Biochemist: A phenylalanine sits amid aliphatic and charged side chains at this site on our target, a putative quinol monooxygenase from Mangrovibacterium.

The target sequence is MINVIATFAVLKEQTDCFLELAEELVNETVKEAGCIEYELIRDQDSRSVFIMVEKWESKEHLDSHSNSDHFRRIIPQISKLVEQEITVRVCNKVF

The starting 92-residue minibinder is NKEERAKKQNRYLLSFLYKMFKYFIGDDDDIEFDINYENDDFDDLEEEVDDMRNYLEDYKKKNGDDSPNIDTLIDMLDDLKKEVEELKKEEQ

Structure prediction before any mutation:
Amino acid sequence: MINVIATFAVLKEQTDCFLELAEELVNETVKEAGCIEYELIRDQDSRSVFIMVEKWESKEHLDSHSNSDHFRRIIPQISKLVEQEITVRVCNKVF
Amino acid sequence: NKEERAKKQNRYLLSFLYKMFKYFIGDDDDIEFDINYENDDFDDLEEEVDDMRNYLEDYKKKNGDDSPNIDTLIDMLDDLKKEVEELKKEEQ
């Protein structure tokens, strides 16, 4: 089981555009084999900061996600909406 | 400055693709790409994209074509290079 945290610091004027793209990404990703969780959450205080919280059955399933048509199409569009480097942490469950 | 922001955002995507590559190959620490987010030179950005693309092609040759993940990254780098080339034309 693989846990992923991806953080997006979105340009304030682009948050609606980001949410449209992120919603499409979520809707397609939850259909993928091995997708256990794929949820976007928003920082309560920094309202332009969003976090994708993911769980995948295996590295192979996460790899397949990265090769998906929706990932390849949407991630470059999201990259044009951020004001900082997209941070990604791939984690193993400790407890 | 829209043009400067576009250059930074293209480097953010490049950094993201680099992190994907490191994940796909399982922590090969011999690979380091220096990405300077404050560099506003399109020729340097294009060179950075080419350097990563060439490294991925070399990795693919040395290790065989075992993983569709590398092909995905190469395709995304080719798309990024095209965008950088279009931005260079608009700059002049």
């Amino acid at each position: 089981m693989i846990n992923v945290i991806a953080t997006f610091a979105v340009l304030k004027e682009q948050t609606d555009c980001f949410l449209e793209l992120a919603e499409e990404l979520v809707n397609e990703t939850v259909k993928e084999a091995g997708c256990i969780e794929y949820e976007l959450i928003r920082d309560q205080d920094s309202r332009s900061v969003f976090i994708m919280v993911e769980k995948w059955e295996s590295k192979e399933h996460l790899d397949s996600h990265s090769n998906s048509d929706h990932f390849r199409r949407i991630i470059p569009q999201i990259s044009k909406l951020v004001e900082q480097e997209i941070t990604v942490r791939v984690c193993n469950k400790v407890f | 400055n829209k043009e400067e922001r576009a250059k930074k955002q293209n480097r953010y995507l490049l950094s993201f693709l680099y992190k994907m590559f490191k994940y796909f190959i399982g922590d090969d620490d011999d690979i380091e790409f220096d990405i300077n987010y404050e560099n506003d030179d399109f020729d340097d950005l294009e060179e950075e994209v080419d350097d990563m693309r060439n490294y991925l092609e070399d990795y693919k040759k040395k290790n065989g074509d075992d993983s569709p993940n590398i092909d995905t990254l190469i395709d995304m780098l080719d798309d990024l290079k095209k965008e950088v080339e279009e931005l260079k034309k608009e700059e002049q």

Structural biologist: That is target F71, which meets the binder's first helix. However plausible they seem, all these structures and binding effects are computed, not measured.

Biochemist: Binder Y12 lies against target E83, Q84 and E85, and binder Y23 against target K59, L62 and V90. Is Y12→L with Y23→E favourable for binding?

Structural biologist: Strongly unfavourable, by prediction. No reliable bound arrangement emerges. Losing both rings probably removes important packing, but this step cannot apportion the blame.

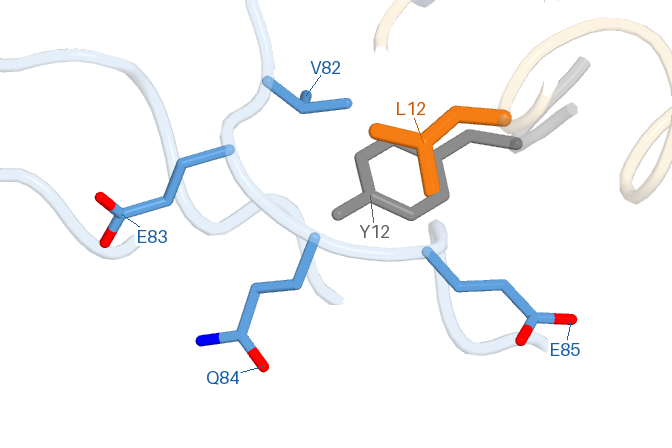
Y12→L beside target V82, E83, Q84 and E85, with the old side chain gray, the new one orange and target residues blue. Dashes in these pictures mark polar contacts in a single prediction; the discussion ignores those that don't recur across predictions.

Biochemist: In the first helix, Q9 hydrogen-bonds to the target backbone at K80 and V82, while N10 has no steady partner. Does Q9→G with N10→Q strengthen binding?

Structural biologist: Yes, stronger binding is predicted, and both are carried forward. G9 only grazes target S79 and K80, and Q10 brushes K80. Such faint contacts don't explain the gain.

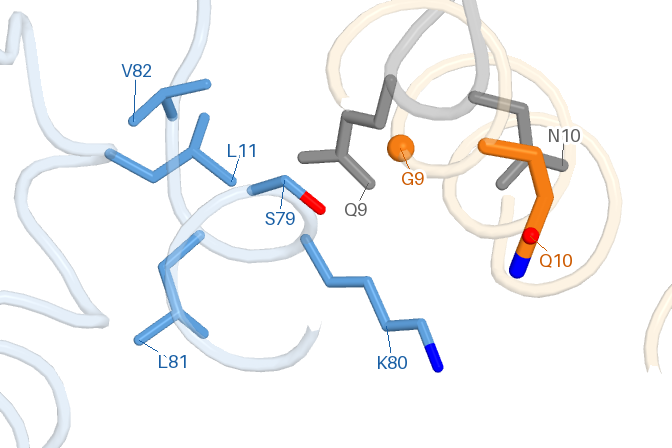
Q9→G and N10→Q near target S79, K80 and V82.

Biochemist: In the third helix, T72 touches target N67 and R72, and M76 touches target F71, R72 and P76. Is T72→S with M76→W worth pursuing?

Structural biologist: Not for predicted binding, which is about unchanged, so neither is kept. S72 still hydrogen-bonds to N67, and W76 also reaches target I75. Added packing at one position may offset its loss at the other.

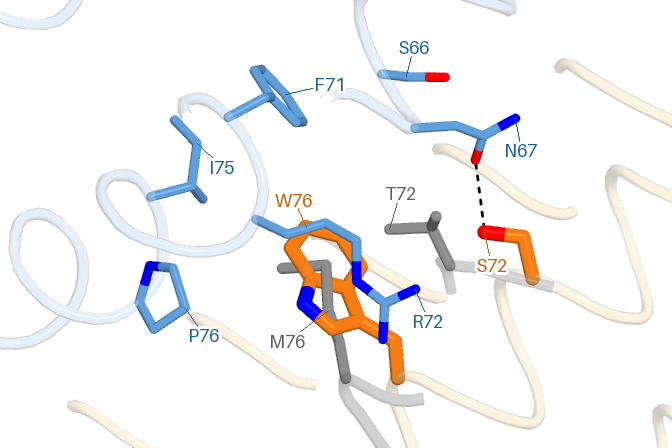
T72→S and M76→W near target N67, F71, R72, I75 and P76.

Biochemist: Binder D41, in a loop, makes no lasting target contact. Does D41→H gain or lose affinity?

Structural biologist: It gains predicted affinity and joins the best design so far. H41 also stays off the target, but binder Y23 now packs against and hydrogen-bonds to target D63. Any benefit is presumably indirect.

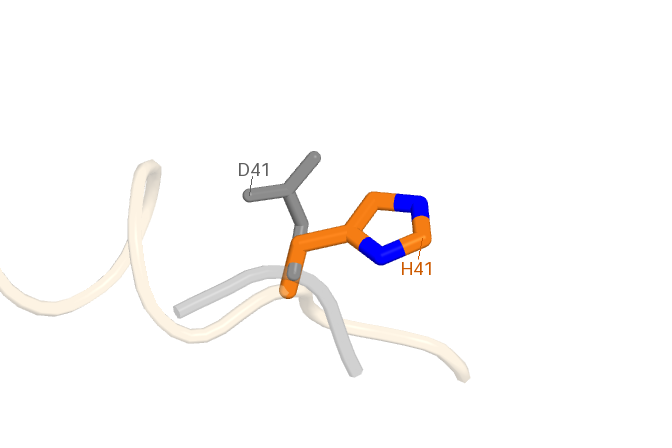
D41→H, with no target residue close enough to draw.

Biochemist: Binder F33 is another loop residue without a steady target partner. Is the F33→V variant a stronger binder?

Structural biologist: No, it is predicted to be far weaker. V33 stays off the target too, so contacts offer no explanation. Perhaps the ring supports the binder's own fold.

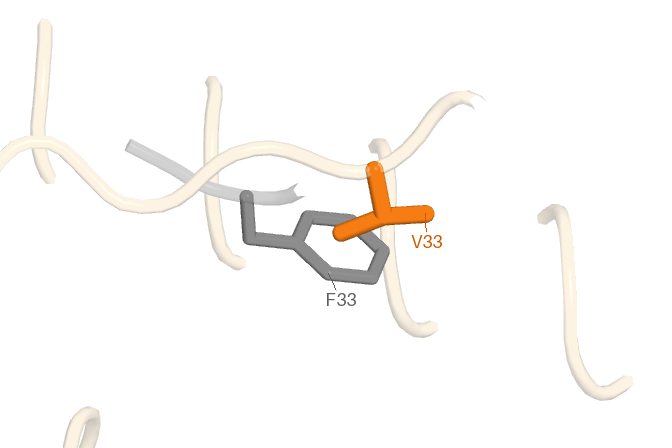
F33→V, with no target residue close enough to draw.

Biochemist: A6, early in the first helix, has no stable target contact either. Would you call the A6→D variant stronger or weaker?

Structural biologist: Neither; computed binding is comparable, and alanine stays. The aspartate finds no partner, which may be why it matters little.

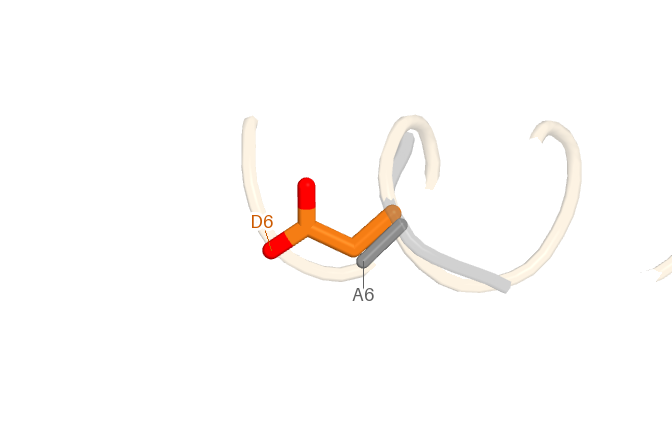
A6→D, with no target residue close enough to draw.

Biochemist: Further along that helix, L13 rests on target P76 and S79. Is L13→Y favourable?

Structural biologist: Highly unfavourable in the prediction. Tyrosine touches the same residues, but binder Y23 and F24 lose their packing against target D63. The larger side chain may shift how the helix sits.

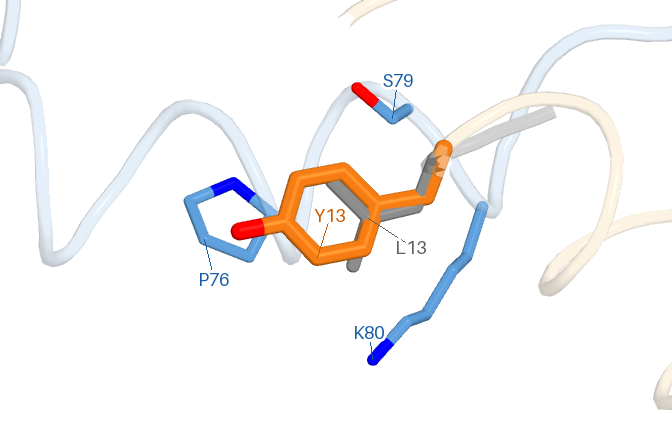
L13→Y near target P76, S79 and K80.

Biochemist: Binder Y23 contacts target L62, D63 and V90. Does Y23→R, combined with L13→Y beside target P76 and S79, bring stronger binding?

Structural biologist: No, modelled binding weakens greatly. Y13 adds target I75, while R23 trades the ring's contacts for a hydrogen bond to target S66. That looks a poor exchange, though L13→Y is damaging even alone.

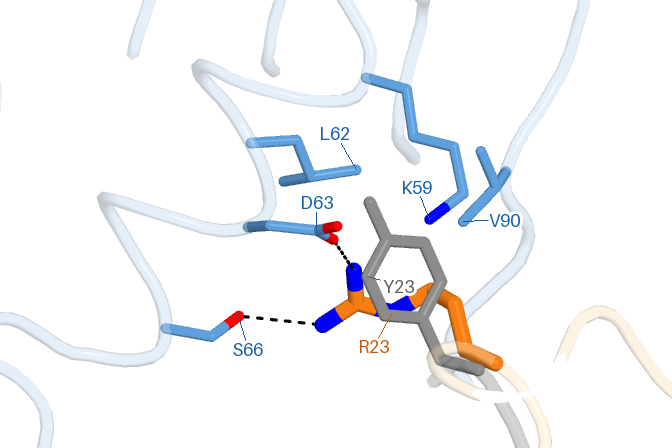
Y23→R near target L62, D63, S66 and V90.

Biochemist: M20, in the first helix, leans on target F71. Is M20→I worth pursuing?

Structural biologist: No, it is expected to bind far worse. Isoleucine still meets F71, but binder Y23 loses target D63 and binder F24 loses target S66. A β-branched side chain may fit less readily than flexible methionine.

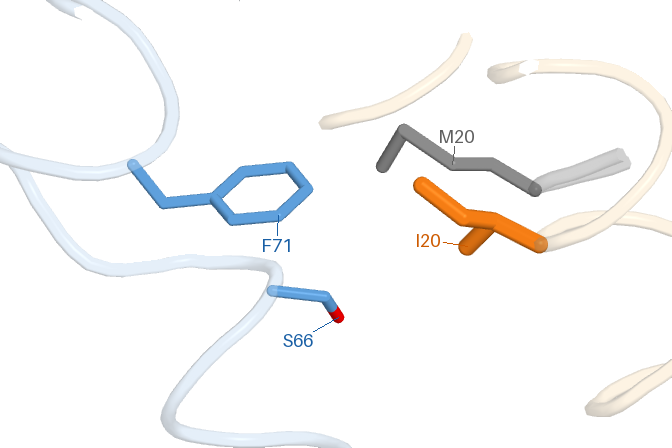
M20→I near target S66 and F71.

Biochemist: A turn later, binder F24 covers target D63 and S66. Does F24→L gain or lose affinity?

Structural biologist: It loses predicted affinity. L24 keeps D63, and its backbone hydrogen-bonds to target K59, but it gives up S66, and binder M20 leaves target F71. Leucine probably cannot replace the ring's broad face.

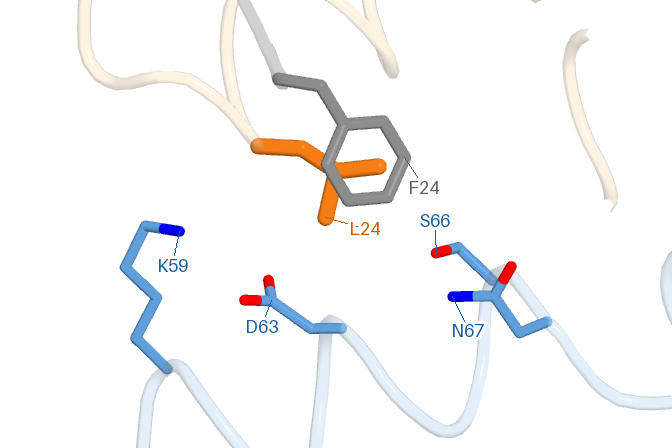
F24→L near target K59, D63, S66 and N67.

Biochemist: In the same helix, F16 nestles among target F71, I75, I86 and V88. Does F16→Y, together with L13→Y beside target P76 and S79, make a stronger binder than the best design so far?

Structural biologist: No, far weaker, as modelled. Both tyrosines keep their predecessors' partners, but binder Y23 loses target D63. L13→Y could account for the drop, so the effect of Y16's hydroxyl remains unclear.

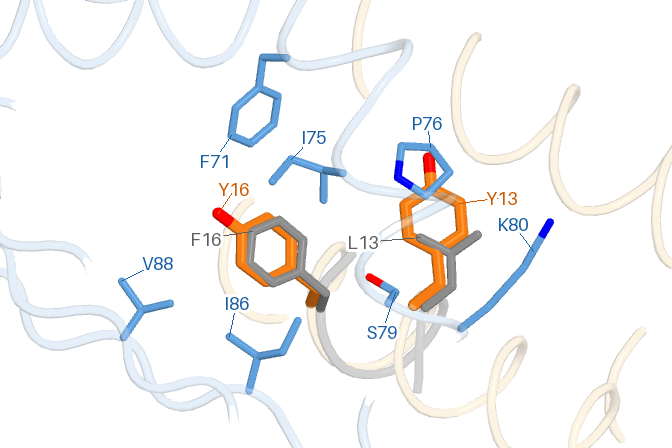
F16→Y and L13→Y near target F71, I75, P76, S79, I86 and V88.

Biochemist: Back to binder F24, against target D63 and S66. Would F24→T give a stronger or weaker binder?

Structural biologist: Much weaker, the prediction says. Threonine merely skims target K59. Taken with leucine, this suggests the position needs a large side chain to reach the target helix.

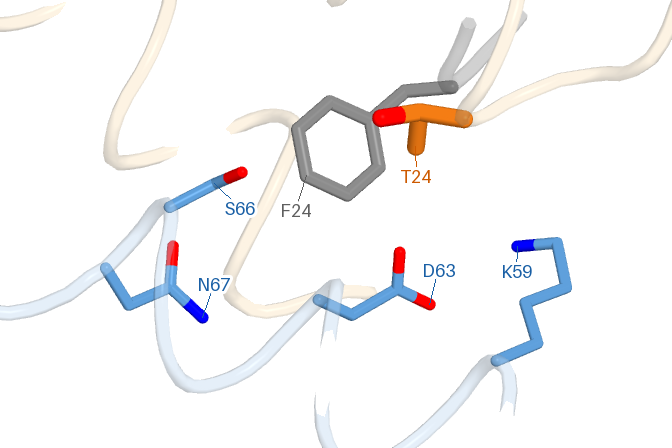
F24→T near target K59, D63, S66 and N67.

Biochemist: The binder's own E83, in its third helix, forms a salt bridge with target K80. Is E83→L favourable or unfavourable?

Structural biologist: Very unfavourable for predicted binding, with no dependable placement on the target. Leucine cannot pair with lysine's charge, so the bridge may help position this helix.

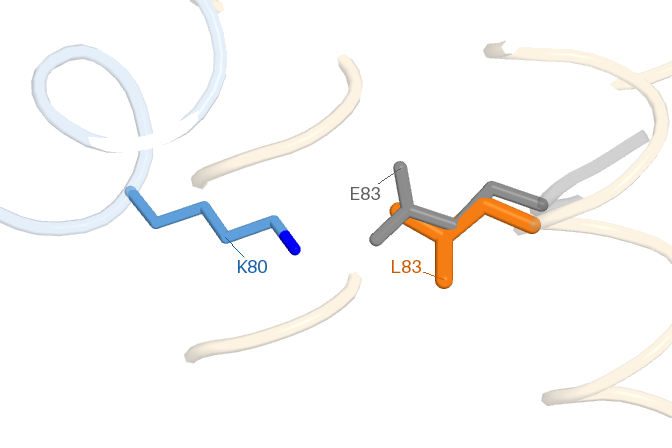
Binder E83→L near target K80.

Biochemist: Binder Y12 lies along target V82 through E85 and hydrogen-bonds to the backbone of target E83. Does Y12→L alone strengthen binding?

Structural biologist: No, computed binding weakens. Leucine retains target V82, Q84 and E85 but loses the hydrogen bond, and binder F16 slips off target V88. Tyrosine probably suits this loop by offering both packing and a polar group.

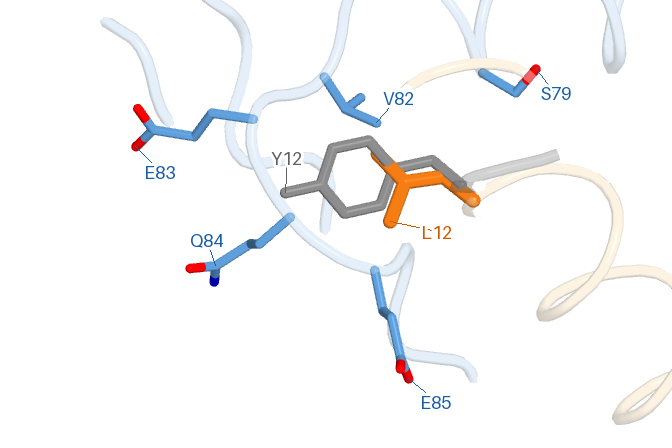
Y12→L near target V82, E83, Q84 and E85.

Biochemist: Binder loop residue E32 has no regular target contact. Is E32→D worth pursuing alongside L13→Y, beside target P76 and S79?

Structural biologist: No, the pair is predicted to bind far worse. D32 stays unengaged, Y13 keeps leucine's partners, and binder Y23 loses target D63. The bulk of Y13 is again the likely cause.

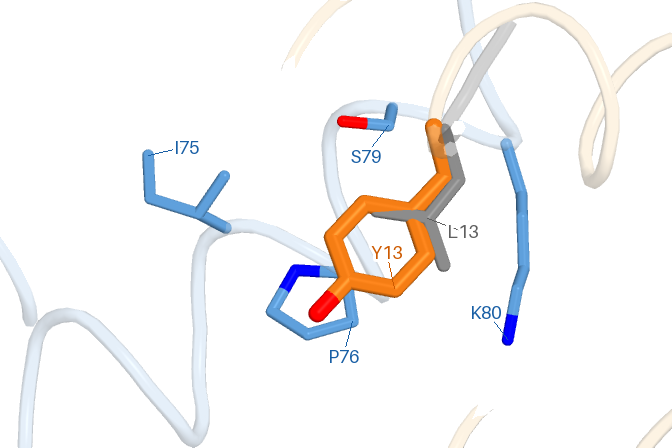
L13→Y near target I75, P76, S79 and K80.

Biochemist: In the first helix, K19 forms a salt bridge with target E85, while I25 has no steady target partner. Does K19→Q with I25→A gain or lose affinity?

Structural biologist: It loses a great deal of predicted affinity. Q19 swaps the bridge for hydrogen bonds to the target backbone at I86 and V88, and A25 stays off the target. Either the lost charge or poorer packing within the binder could be responsible.

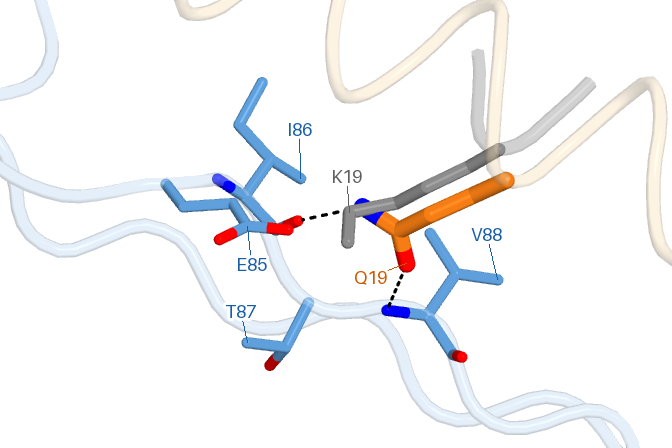
K19→Q near target E85, I86, T87 and V88.

Biochemist: Return to binder F16, among target F71, I75, I86 and V88. Is the F16→L variant stronger?

Structural biologist: No, it is expected to be far weaker. Leucine loses F71 and scarcely reaches the others, apparently too small to fill this hydrophobic patch.

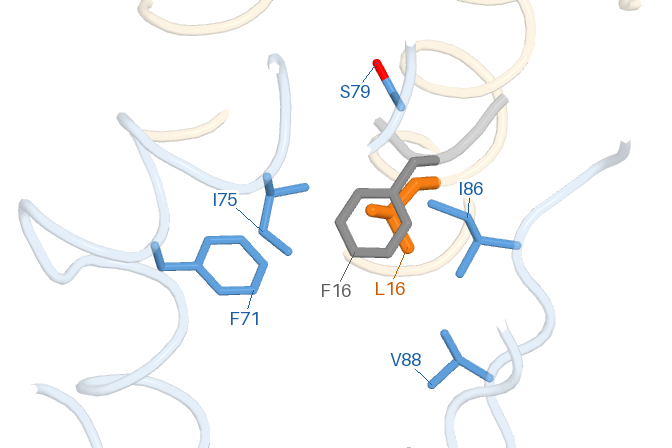
F16→L near target F71, I75, I86 and V88.

Biochemist: In that helix, S15 hydrogen-bonds to target E85, and Y23 meets target L62, D63 and V90. Would S15→L with Y23→H be stronger or weaker?

Structural biologist: Far weaker, by prediction. L15 touches E85 without the hydrogen bond, and H23 keeps only V90. Both give up polar contacts, so either could contribute.

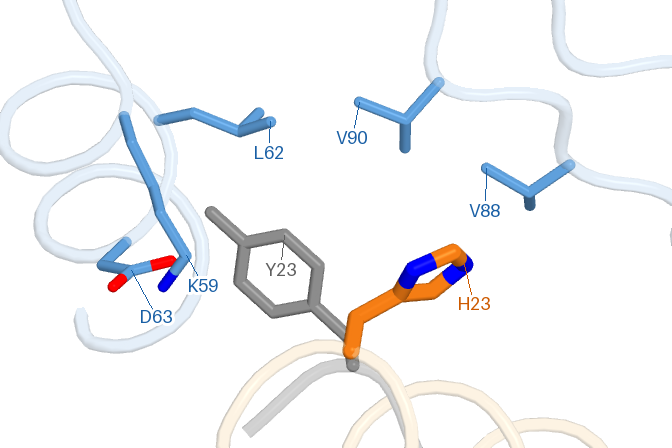
Y23→H near target L62, D63 and V90.

Biochemist: Which design comes out best overall?

Structural biologist: The one carrying the substitutions Q9→G, N10→Q and D41→H, predicted to bind far better than the start.

Its sequence is NKEERAKKGQRYLLSFLYKMFKYFIGDDDDIEFDINYENDHFDDLEEEVDDMRNYLEDYKKKNGDDSPNIDTLIDMLDDLKKEVEELKKEEQ

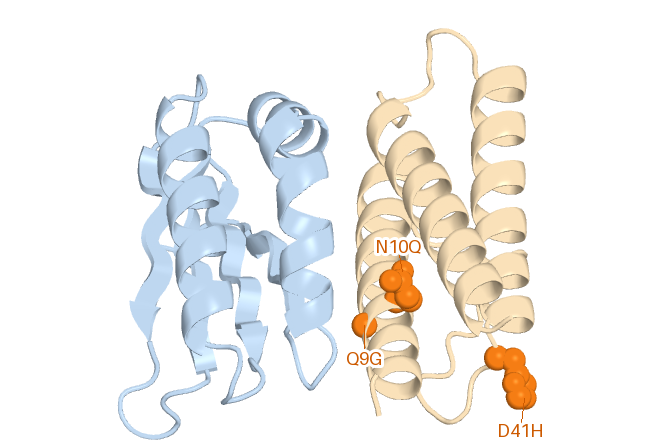
The whole final complex, with the target pale blue, the binder pale orange and side chains that differ from the start as orange spheres.

Biochemist: So what does this target want from a binder?

Structural biologist: The predictions favour a helix presenting large, well-fitted side chains: F16 in the hydrophobic patch around target F71, flexible M20 beside it, and F24 against target D63 and S66. Binder Y12 and Y23 combine packing with hydrogen bonds, though Y23 is never changed alone. Complementary charges flank these, with binder E83 facing target K80 and, less certainly, binder K19 facing target E85.

They disfavour shrinking those aromatics, putting tyrosine at binder position 13 or isoleucine at 20, and removing the charge at 83. They also favour keeping binder F33, although it is off the interface. The predicted gains come from peripheral substitutions that leave the central side chains intact.